Scientist: The target is a putative heme degradation protein: MDAASESTADVTESIRDYFQKDRSRMTMMAARKFGVTEKSVVDALVGQWPIVRLREGVFRELLEALPALGTMRVFVRSRAAVIESVGTFGGFSDAGPFFNVQTDTLDMHILHEEIADIFAVEKWGHDTTTATYSFQFFDHSGDAAFKAFLWESFPDVPKETIEAFHTLAKRLSADAD

The starting design is a 63-residue minibinder: MLKLKFDPEKANVSPYAAFLYFEKVIDENPDEIDDAIYDEIDRLFGEVYDVYVERVREEKEKR

Backbone model:
């Protein structure tokens, strides 16, 4: 008894209106409010916000580009806990179905085929002088697998790092409308 | 009456962590969740974000 019983266009418009009224609202809460996946919320905001849907097949290229963005904050949640780890990407390898990230600060083992959709997200908080910049990775169920936020000097992320984030997102864009 | 037992000023958590609590409240009180509750949760997220960013700045300045 969820979003499947509602028109996609109606829910999309409701989501866009919800964020138009207050841009600081969280995509995870919108998913609960409208009974849809978080991926659906983020997807509905493409074109309205500086949110870029990345094209299929760019996972490896994206991960290999992240070291140039400096320190990142990696977010993973379960129902009971949120793990947020500050580190640098690198140390890449393939091991069977896994793509690995192993640096002094991160130890990640990612089932590459379970990553269905990726978005580059610039999101402004309640305070208009502070924004976040992240790559958000969604599984086939539309739930976030993990997210990686620019963390170099946060909340004062360097301008050149922000520019590099946008350049990377544009290079990997699905070019969807 | 559903009352959100959460004080952003006393919570030392990120907005993502605060979401776990609000999700729990929603799941446990389905008959009491309406637009007014969602609006209050949205307001609390704004406060958590502001407090969190300020704490990050304070820690950076201590170094």
């Amino acid at each position: 008894m969820d979003a499947a019983s509602e028109s996609t266009a109606d829910v999309t418009e409701s989501i866009r209106d919800y964020f138009q009224k207050d841009r600081s609202r969280m995509t995870m809460m919108a998913a609960r409010k409208f009974g849809v996946t978080e991926k659906s919320v983020v997807d509905a905001l493409v074109g309205q916000w500086p949110i870029v849907r990345l094209r299929e097949g760019v996972f490896r290229e994206l991960l290999e580009a992240l070291p140039a963005l400096g320190t990142m904050r990696v977010f993973v949640r379960s129902r009971a806990a949120v793990i947020e780890s500050v580190g640098t990407f690198g140390g890449f390898s393939d091991a069977g179905p896994f793509f690995n990230v192993q640096t002094d600060t991160l130890d990640m083992h990612i089932l590459h085929e379970e990553i269905a959709d990726i978005f580059a997200v610039e999101k402004w908080g309640h305070d208009t002088t502070t924004a976040t910049y992240s790559f958000q990775f969604f599984d086939h169920s539309g739930d976030a697998a993990f997210k990686a936020f620019l963390w170099e000097s946060f909340p004062d992320v360097p301008k050149e790092t922000i520019e590099a984030f946008h350049t990377l997102a544009k290079r990997l864009s699905a070019d969807a409308d | 009456m559903l009352k959100l037992k959460f004080d952003p000023e006393k919570a030392n958590v990120s907005p993502y962590a605060a979401f776990l609590y609000f999700e729990k409240v929603i799941d446990e009180n389905p008959d009491e969740i309406d637009d007014a509750i969602y609006d209050e949760i949205d307001r609390l997220f704004g406060e958590v974000y502001d407090v969190y960013v300020e704490r990050v700045r304070e820690e950076k300045e201590k170094r």

What does the site look like?

Colleague: The binder's first helix lies against the target's M26, M28, M29, F75 and V82, beside the basic R32 and R77. Its second helix runs from target R25 and K33 toward loops carrying T130, W151 and P155. All the structures and effects on binding here are computed, so they are plausible estimates rather than measurements.

Scientist: Does P15S+L20A+D42L make the binder bind the target better?

Colleague: No, it is predicted to bind worse. In the first helix, S15 loses proline's contact with target M26, and A20 is too short to cover target A81 and V82. In the second, L42 still touches target R25 but cannot keep aspartate's salt bridge to it or the hydrogen bond to target Y18. Any of these losses could contribute.

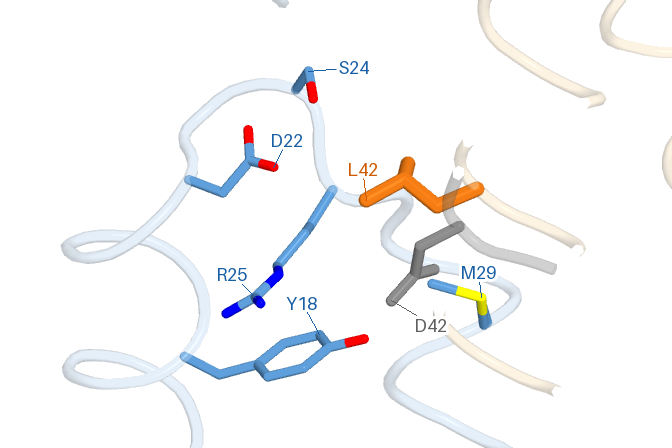
D42L near target Y18, S24 and R25, with the old side chain gray, the new one orange and target residues blue. In every panel, a dashed line is a polar contact in that particular model; the text goes by what most predictions agree on, which may be fewer bonds.

Scientist: Can you tell me whether Y38D+R57E damages the interface?

Colleague: Yes, predicted binding suffers. The binder's Y38, in the second helix, rests against target M29 and K33. Aspartate pairs with K33 but leaves the methionine, and binder D35 loses its own bridge to that lysine. Position 57 touches target P155 either way.

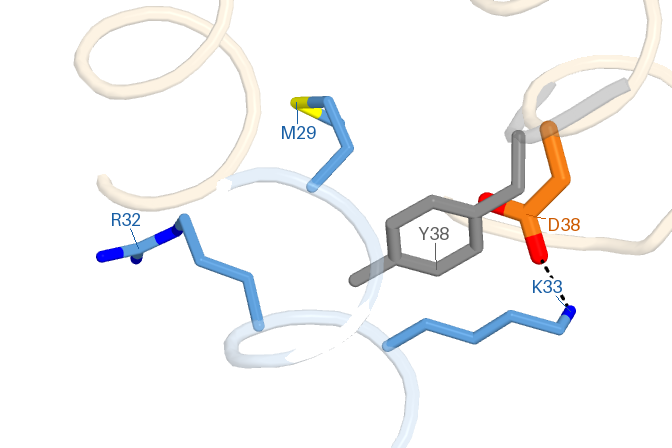
Y38D beside target M29, R32 and K33.

Scientist: Would Y16S+Y49F be a gain or a loss for binding?

Colleague: Neither, by prediction, so the start remains the running best. Binder Y16 sits among target M28, F75, V82, K147 and F149, hydrogen bonding to K147, whereas serine reaches only F75. F49 adds target T132 to tyrosine's contacts with G125 and T130. The swaps may offset each other, though the contacts alone would suggest a loss.

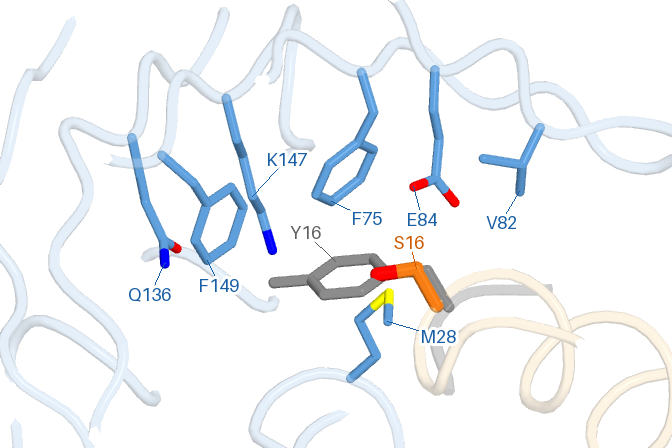
Y16S among target M28, F75, V82, K147 and F149.

Scientist: Predict the effect of L20M+Y49V on complex formation.

Colleague: It is predicted to be about unchanged. The longer M20 reaches target A80 as well as A81 and V82, while the short V49 leaves target G125 and T130 and only grazes H126. A small gain may balance a loss, and neither swap is kept.

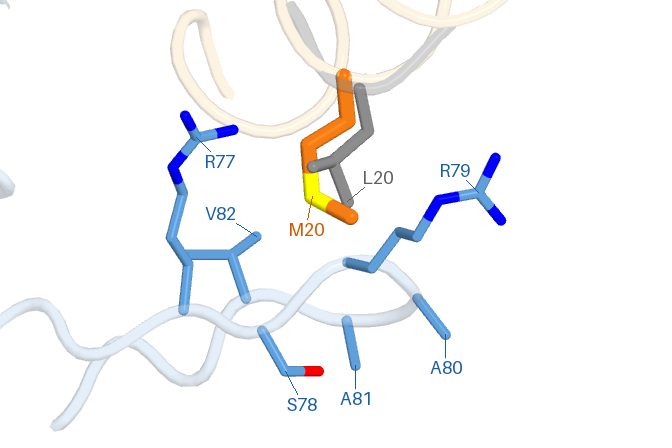
L20M beside target A80, A81 and V82.

Scientist: Is the L20P+G46A variant a stronger binder?

Colleague: Yes, it is predicted to be stronger, and it becomes the running best. P20 touches target R77 and V82, giving up A81, and binder A17 now meets V82 too. In the second helix, A46 sets a methyl group against target H126, which glycine hardly reaches. Alanine also generally stabilizes helices relative to glycine, but the two swaps' effects can't be separated.

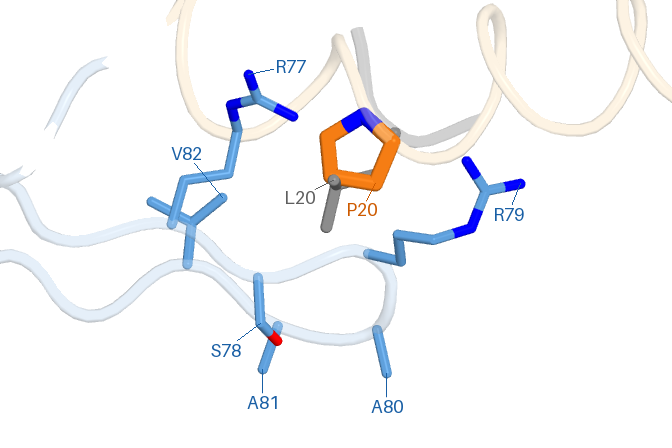
L20P beside target R77, A81 and V82.

Scientist: Judge the P15A+Y16L variant: does binding drop?

Colleague: Yes, predicted binding drops. A15 keeps the contact with target M26. L16 still meets target M28, F75 and F149 but loses M26 and K147, and binder P20 slips off target R77. Leucine may fill this pocket less well, although losing proline's rigidity at 15 could also matter.

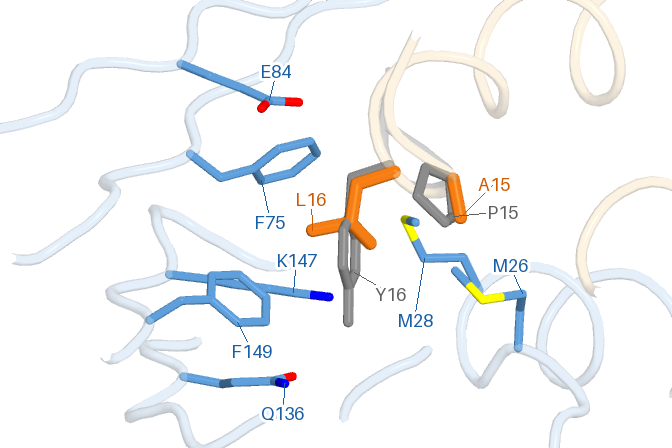
Y16L and P15A near target M26, M28, F75, K147 and F149.

Scientist: Quick question: does S14H+F19Y improve binding?

Colleague: No, the modelled binding is worse. S14, in the binder loop before the first helix, hydrogen bonds to target E84, and histidine trades that for contact with target F75 and F149. Y19 keeps phenylalanine's neighbours. The cost could be the lost bond or the new hydroxyl near target M28 and M29.

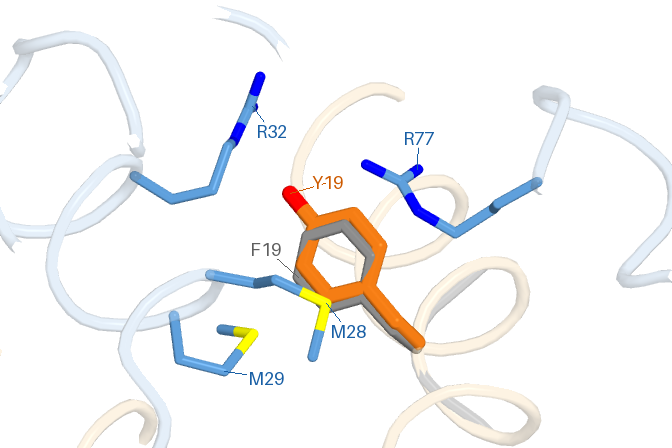
F19Y against target M28, M29, R32 and R77.

Scientist: Would I26V+Y49F+R57W damage the interface?

Colleague: Yes, binding is expected to suffer badly, and the binder can't be placed reliably. In the running best, I26 touches target M29 and R32, Y49 touches target T130, and R57 pairs with target D156. Valine shortens the first side chain and tryptophan removes the last one's charge, but the cause remains uncertain.

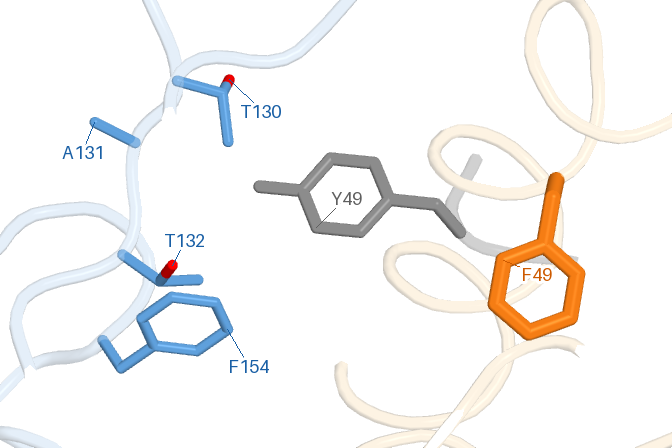
Y49F near target T130, T132 and F154, with the variant laid onto the earlier design's pose.

Scientist: Is F45L+Y49F+V56L a gain or a loss?

Colleague: Neither one, as computed, so the running best stands. All three swaps keep the second helix hydrophobic. L45 holds target M26 and M29 as phenylalanine does, F49 adds target G125 and T132, and L56 adds target P155. Binder F19 and P20 lose their contacts with target R32 and R77 respectively, perhaps cancelling the additions.

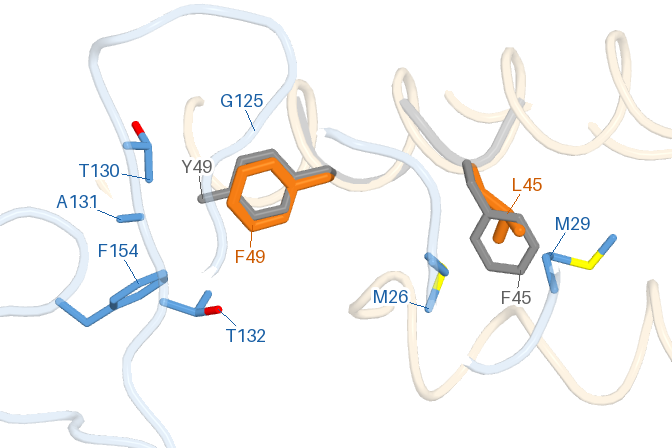
Y49F and F45L near target M26, M29, G125, T130 and T132.

Scientist: What is the prediction for complex formation with I26P+D27A+F45W?

Colleague: It is predicted to be strongly disfavoured, with no trustworthy binding arrangement. Proline may disrupt the first helix, alanine can't keep binder D27's salt bridges to target R32 and R79, and tryptophan may crowd target M26 and M29. None can be singled out.

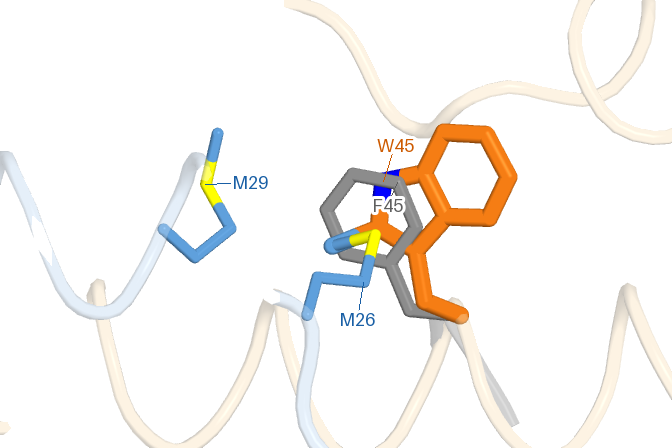
F45W beside target M26 and M29.

Scientist: Does A17L+D39E+K60A give a stronger binder?

Colleague: No, it is predicted to be far weaker. L17 touches target V82 just as alanine does. E39 keeps its charge yet loses the salt bridge to target R25, and A60 gives up lysine's bonds to target D156 and the S153 backbone. Losing polar anchors at both ends of the second helix may explain it, as may the bulk at 17.

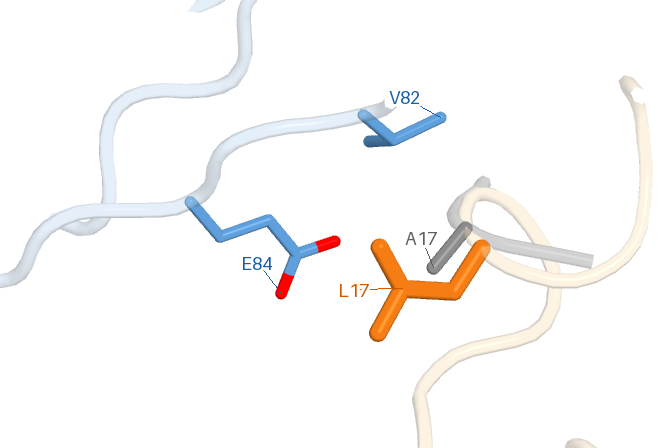
A17L beside target V82 and E84.

Scientist: Judge A17Q+D27E: does binding fall?

Colleague: Yes, predicted binding falls steeply. E27 preserves the salt bridges to target R32 and R79. Q17 gains a hydrogen bond to target E84, but binder S14 loses its own, and binder F19 and P20 lose contacts with target arginines. The larger residue at 17 may be nudging the first helix out of position.

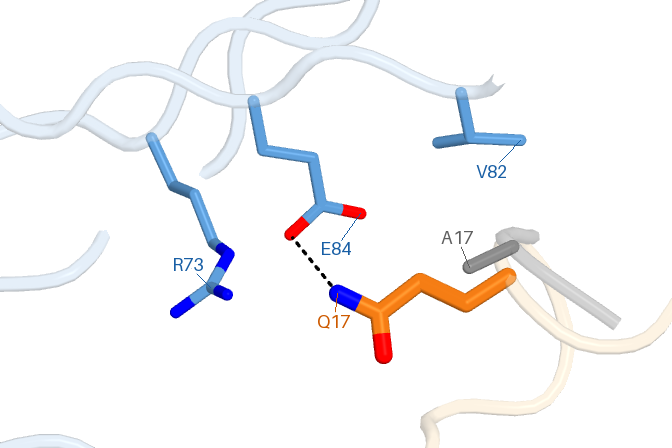
A17Q near target R73, V82 and E84.

Scientist: Does A17L+E23K+F45M make it bind better?

Colleague: No, it is computed to bind far worse, and its position on the target is uncertain. Binder E23 pairs with target R32, R77 and R79, so a lysine there would probably be repelled. The added bulk at 17 and the more flexible chain at 45 could share the blame.

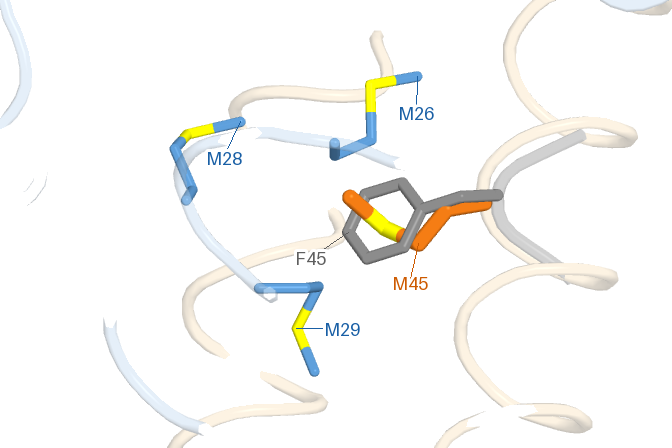
F45M beside target M26, M28 and M29.

Scientist: Could you tell me whether Y49F+K60R harms the interface?

Colleague: No, it is predicted to benefit binding, and this becomes the running best. Without the hydroxyl, the ring at 49 meets target G125 and T132 as well as T130. R60 loses lysine's bridge to target D156, but lies against S153 and hydrogen bonds to the backbones of S153 and F154, which suits arginine's several donors. Either swap, or both, may be responsible.

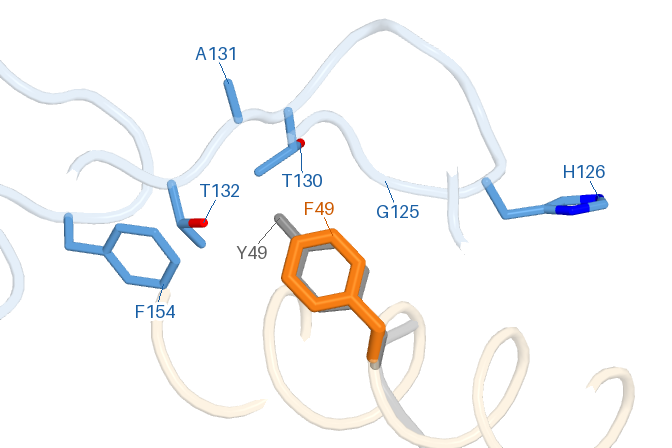
Y49F among target G125, H126, T130 and T132.

Scientist: Would A17G+F45L be a gain or a loss?

Colleague: A large predicted loss, with no dependable placement of the binder. In the running best, A17 only brushes target V82 and E84, while F45 covers target M26 and M29. Glycine might loosen the first helix, but those contacts don't explain so large a change.

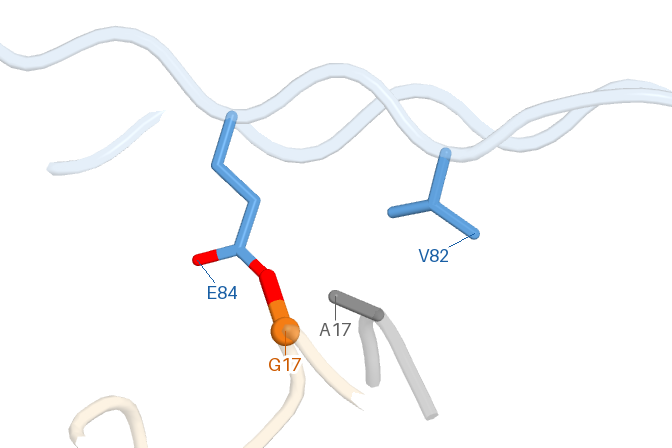
A17G near target V82 and E84.

Scientist: Predict how E23W+A46Q affects complex formation.

Colleague: It is predicted to be strongly disfavoured. W23 lies against target M28, R32 and R77, but forfeits glutamate's salt bridges to the arginine cluster. Q46 adds hydrogen bonds to target D22 and S24, while binder P15 and F19 each lose some packing. The new contacts seem unable to replace the charge pairing.

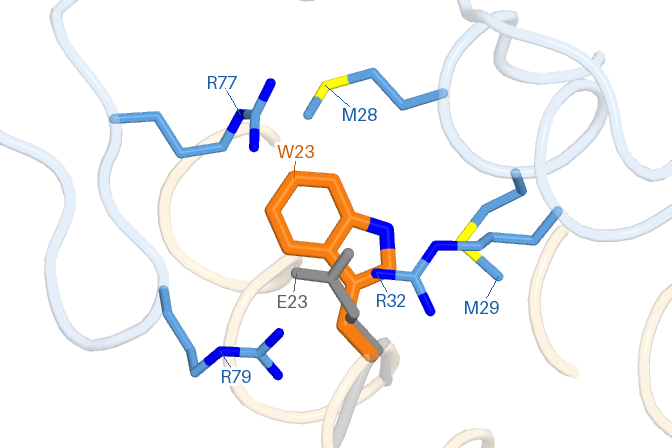
E23W among target M28, R32, R77 and R79.

Scientist: Is the Y16W+I41L+D42Y variant stronger?

Colleague: No, it is expected to bind much more weakly. W16 touches target F75 and F149 but loses M28 and K147, while L41 keeps target M29. Y42 hydrogen bonds to target S24 at the expense of aspartate's bond to Y18 and salt bridge to R25. Either larger ring may fit poorly, and the lost charge may matter too.

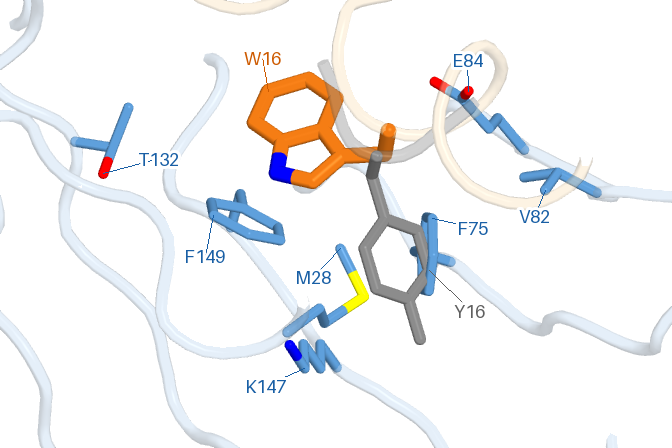
Y16W among target M28, F75, K147 and F149.

Scientist: Judge the A17G+P20L+F45L variant: does binding drop?

Colleague: No, predicted binding climbs, making this the running best. L20 spreads across target R79, A80, A81 and V82, where proline meets R77 and V82. G17 skims V82, and L45 keeps target M26 and M29. Since A17G+F45L alone fares so badly, P20L makes the difference in this setting. Perhaps the helix tolerates glycine at 17 or proline at 20, but not both.

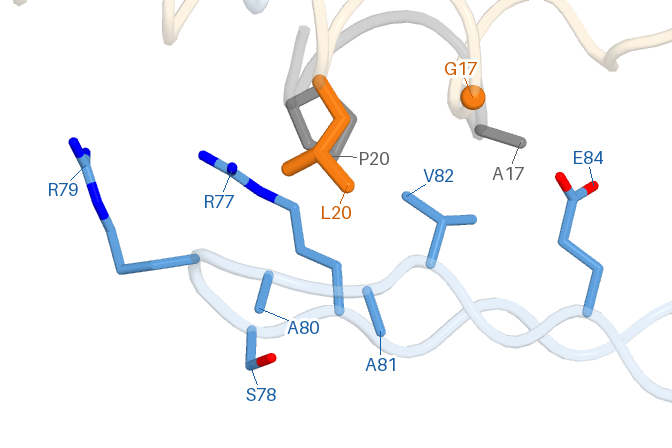
P20L and A17G near target R77, R79, A80, A81 and V82.

Scientist: Does Y38D+V53N make the binder bind better?

Colleague: No, predicted binding is far worse. D38 again exchanges tyrosine's packing on target M29 and K33 for a salt bridge to K33. N53 loses target T130 and puts a polar amide beside target F154 and P155. Both sites plausibly prefer a nonpolar surface.

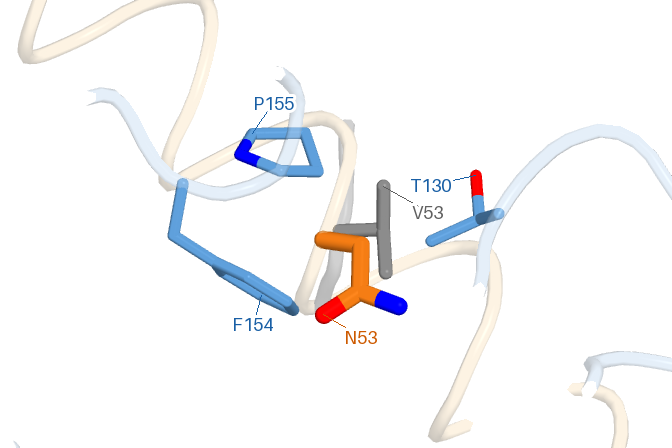
V53N beside target T130, F154 and P155.

Scientist: Which design comes out best overall?

Colleague: The one carrying A17G+F45L+G46A+Y49F+K60R relative to the start, with leucine back at 20. It is predicted to bind far better than the start, with a confidently modelled interface. Its sequence is: MLKLKFDPEKANVSPYGAFLYFEKVIDENPDEIDDAIYDEIDRLLAEVFDVYVERVREEREKR

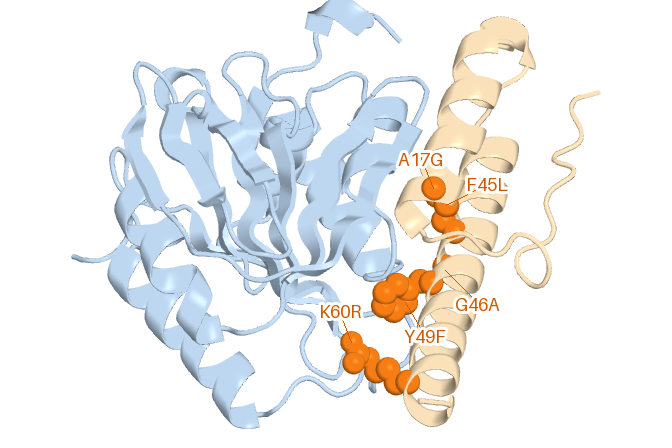
The whole final complex, with the target pale blue, the binder pale orange and side chains that differ from the start as orange spheres.

Scientist: So what does this target want from a binder?

Colleague: The predictions favour a hydrophobic centre edged with matching charges. On the first helix, Y16 fills the pocket by target F75 and K147, F19 covers the target's methionines, and L20 lies over target A81 and V82. Acids at binder 23 and 27 face the target's arginine cluster, D42 pairs with target R25, and S14 bonds to target E84.

On the second helix, they favour Y38 and hydrophobic residues at 41 and 45 around target M29, alanine at 46 by target H126, phenylalanine at 49, nonpolar residues at 53 and 56, and arginines at 57 and 60 by the target loop from S153 to D156.

They disfavour variants that remove those acids, enlarge 17, put small polar residues at 38 or 53, or combine G17 with P20. Because the swaps come in groups, most of these single-position preferences remain inferences.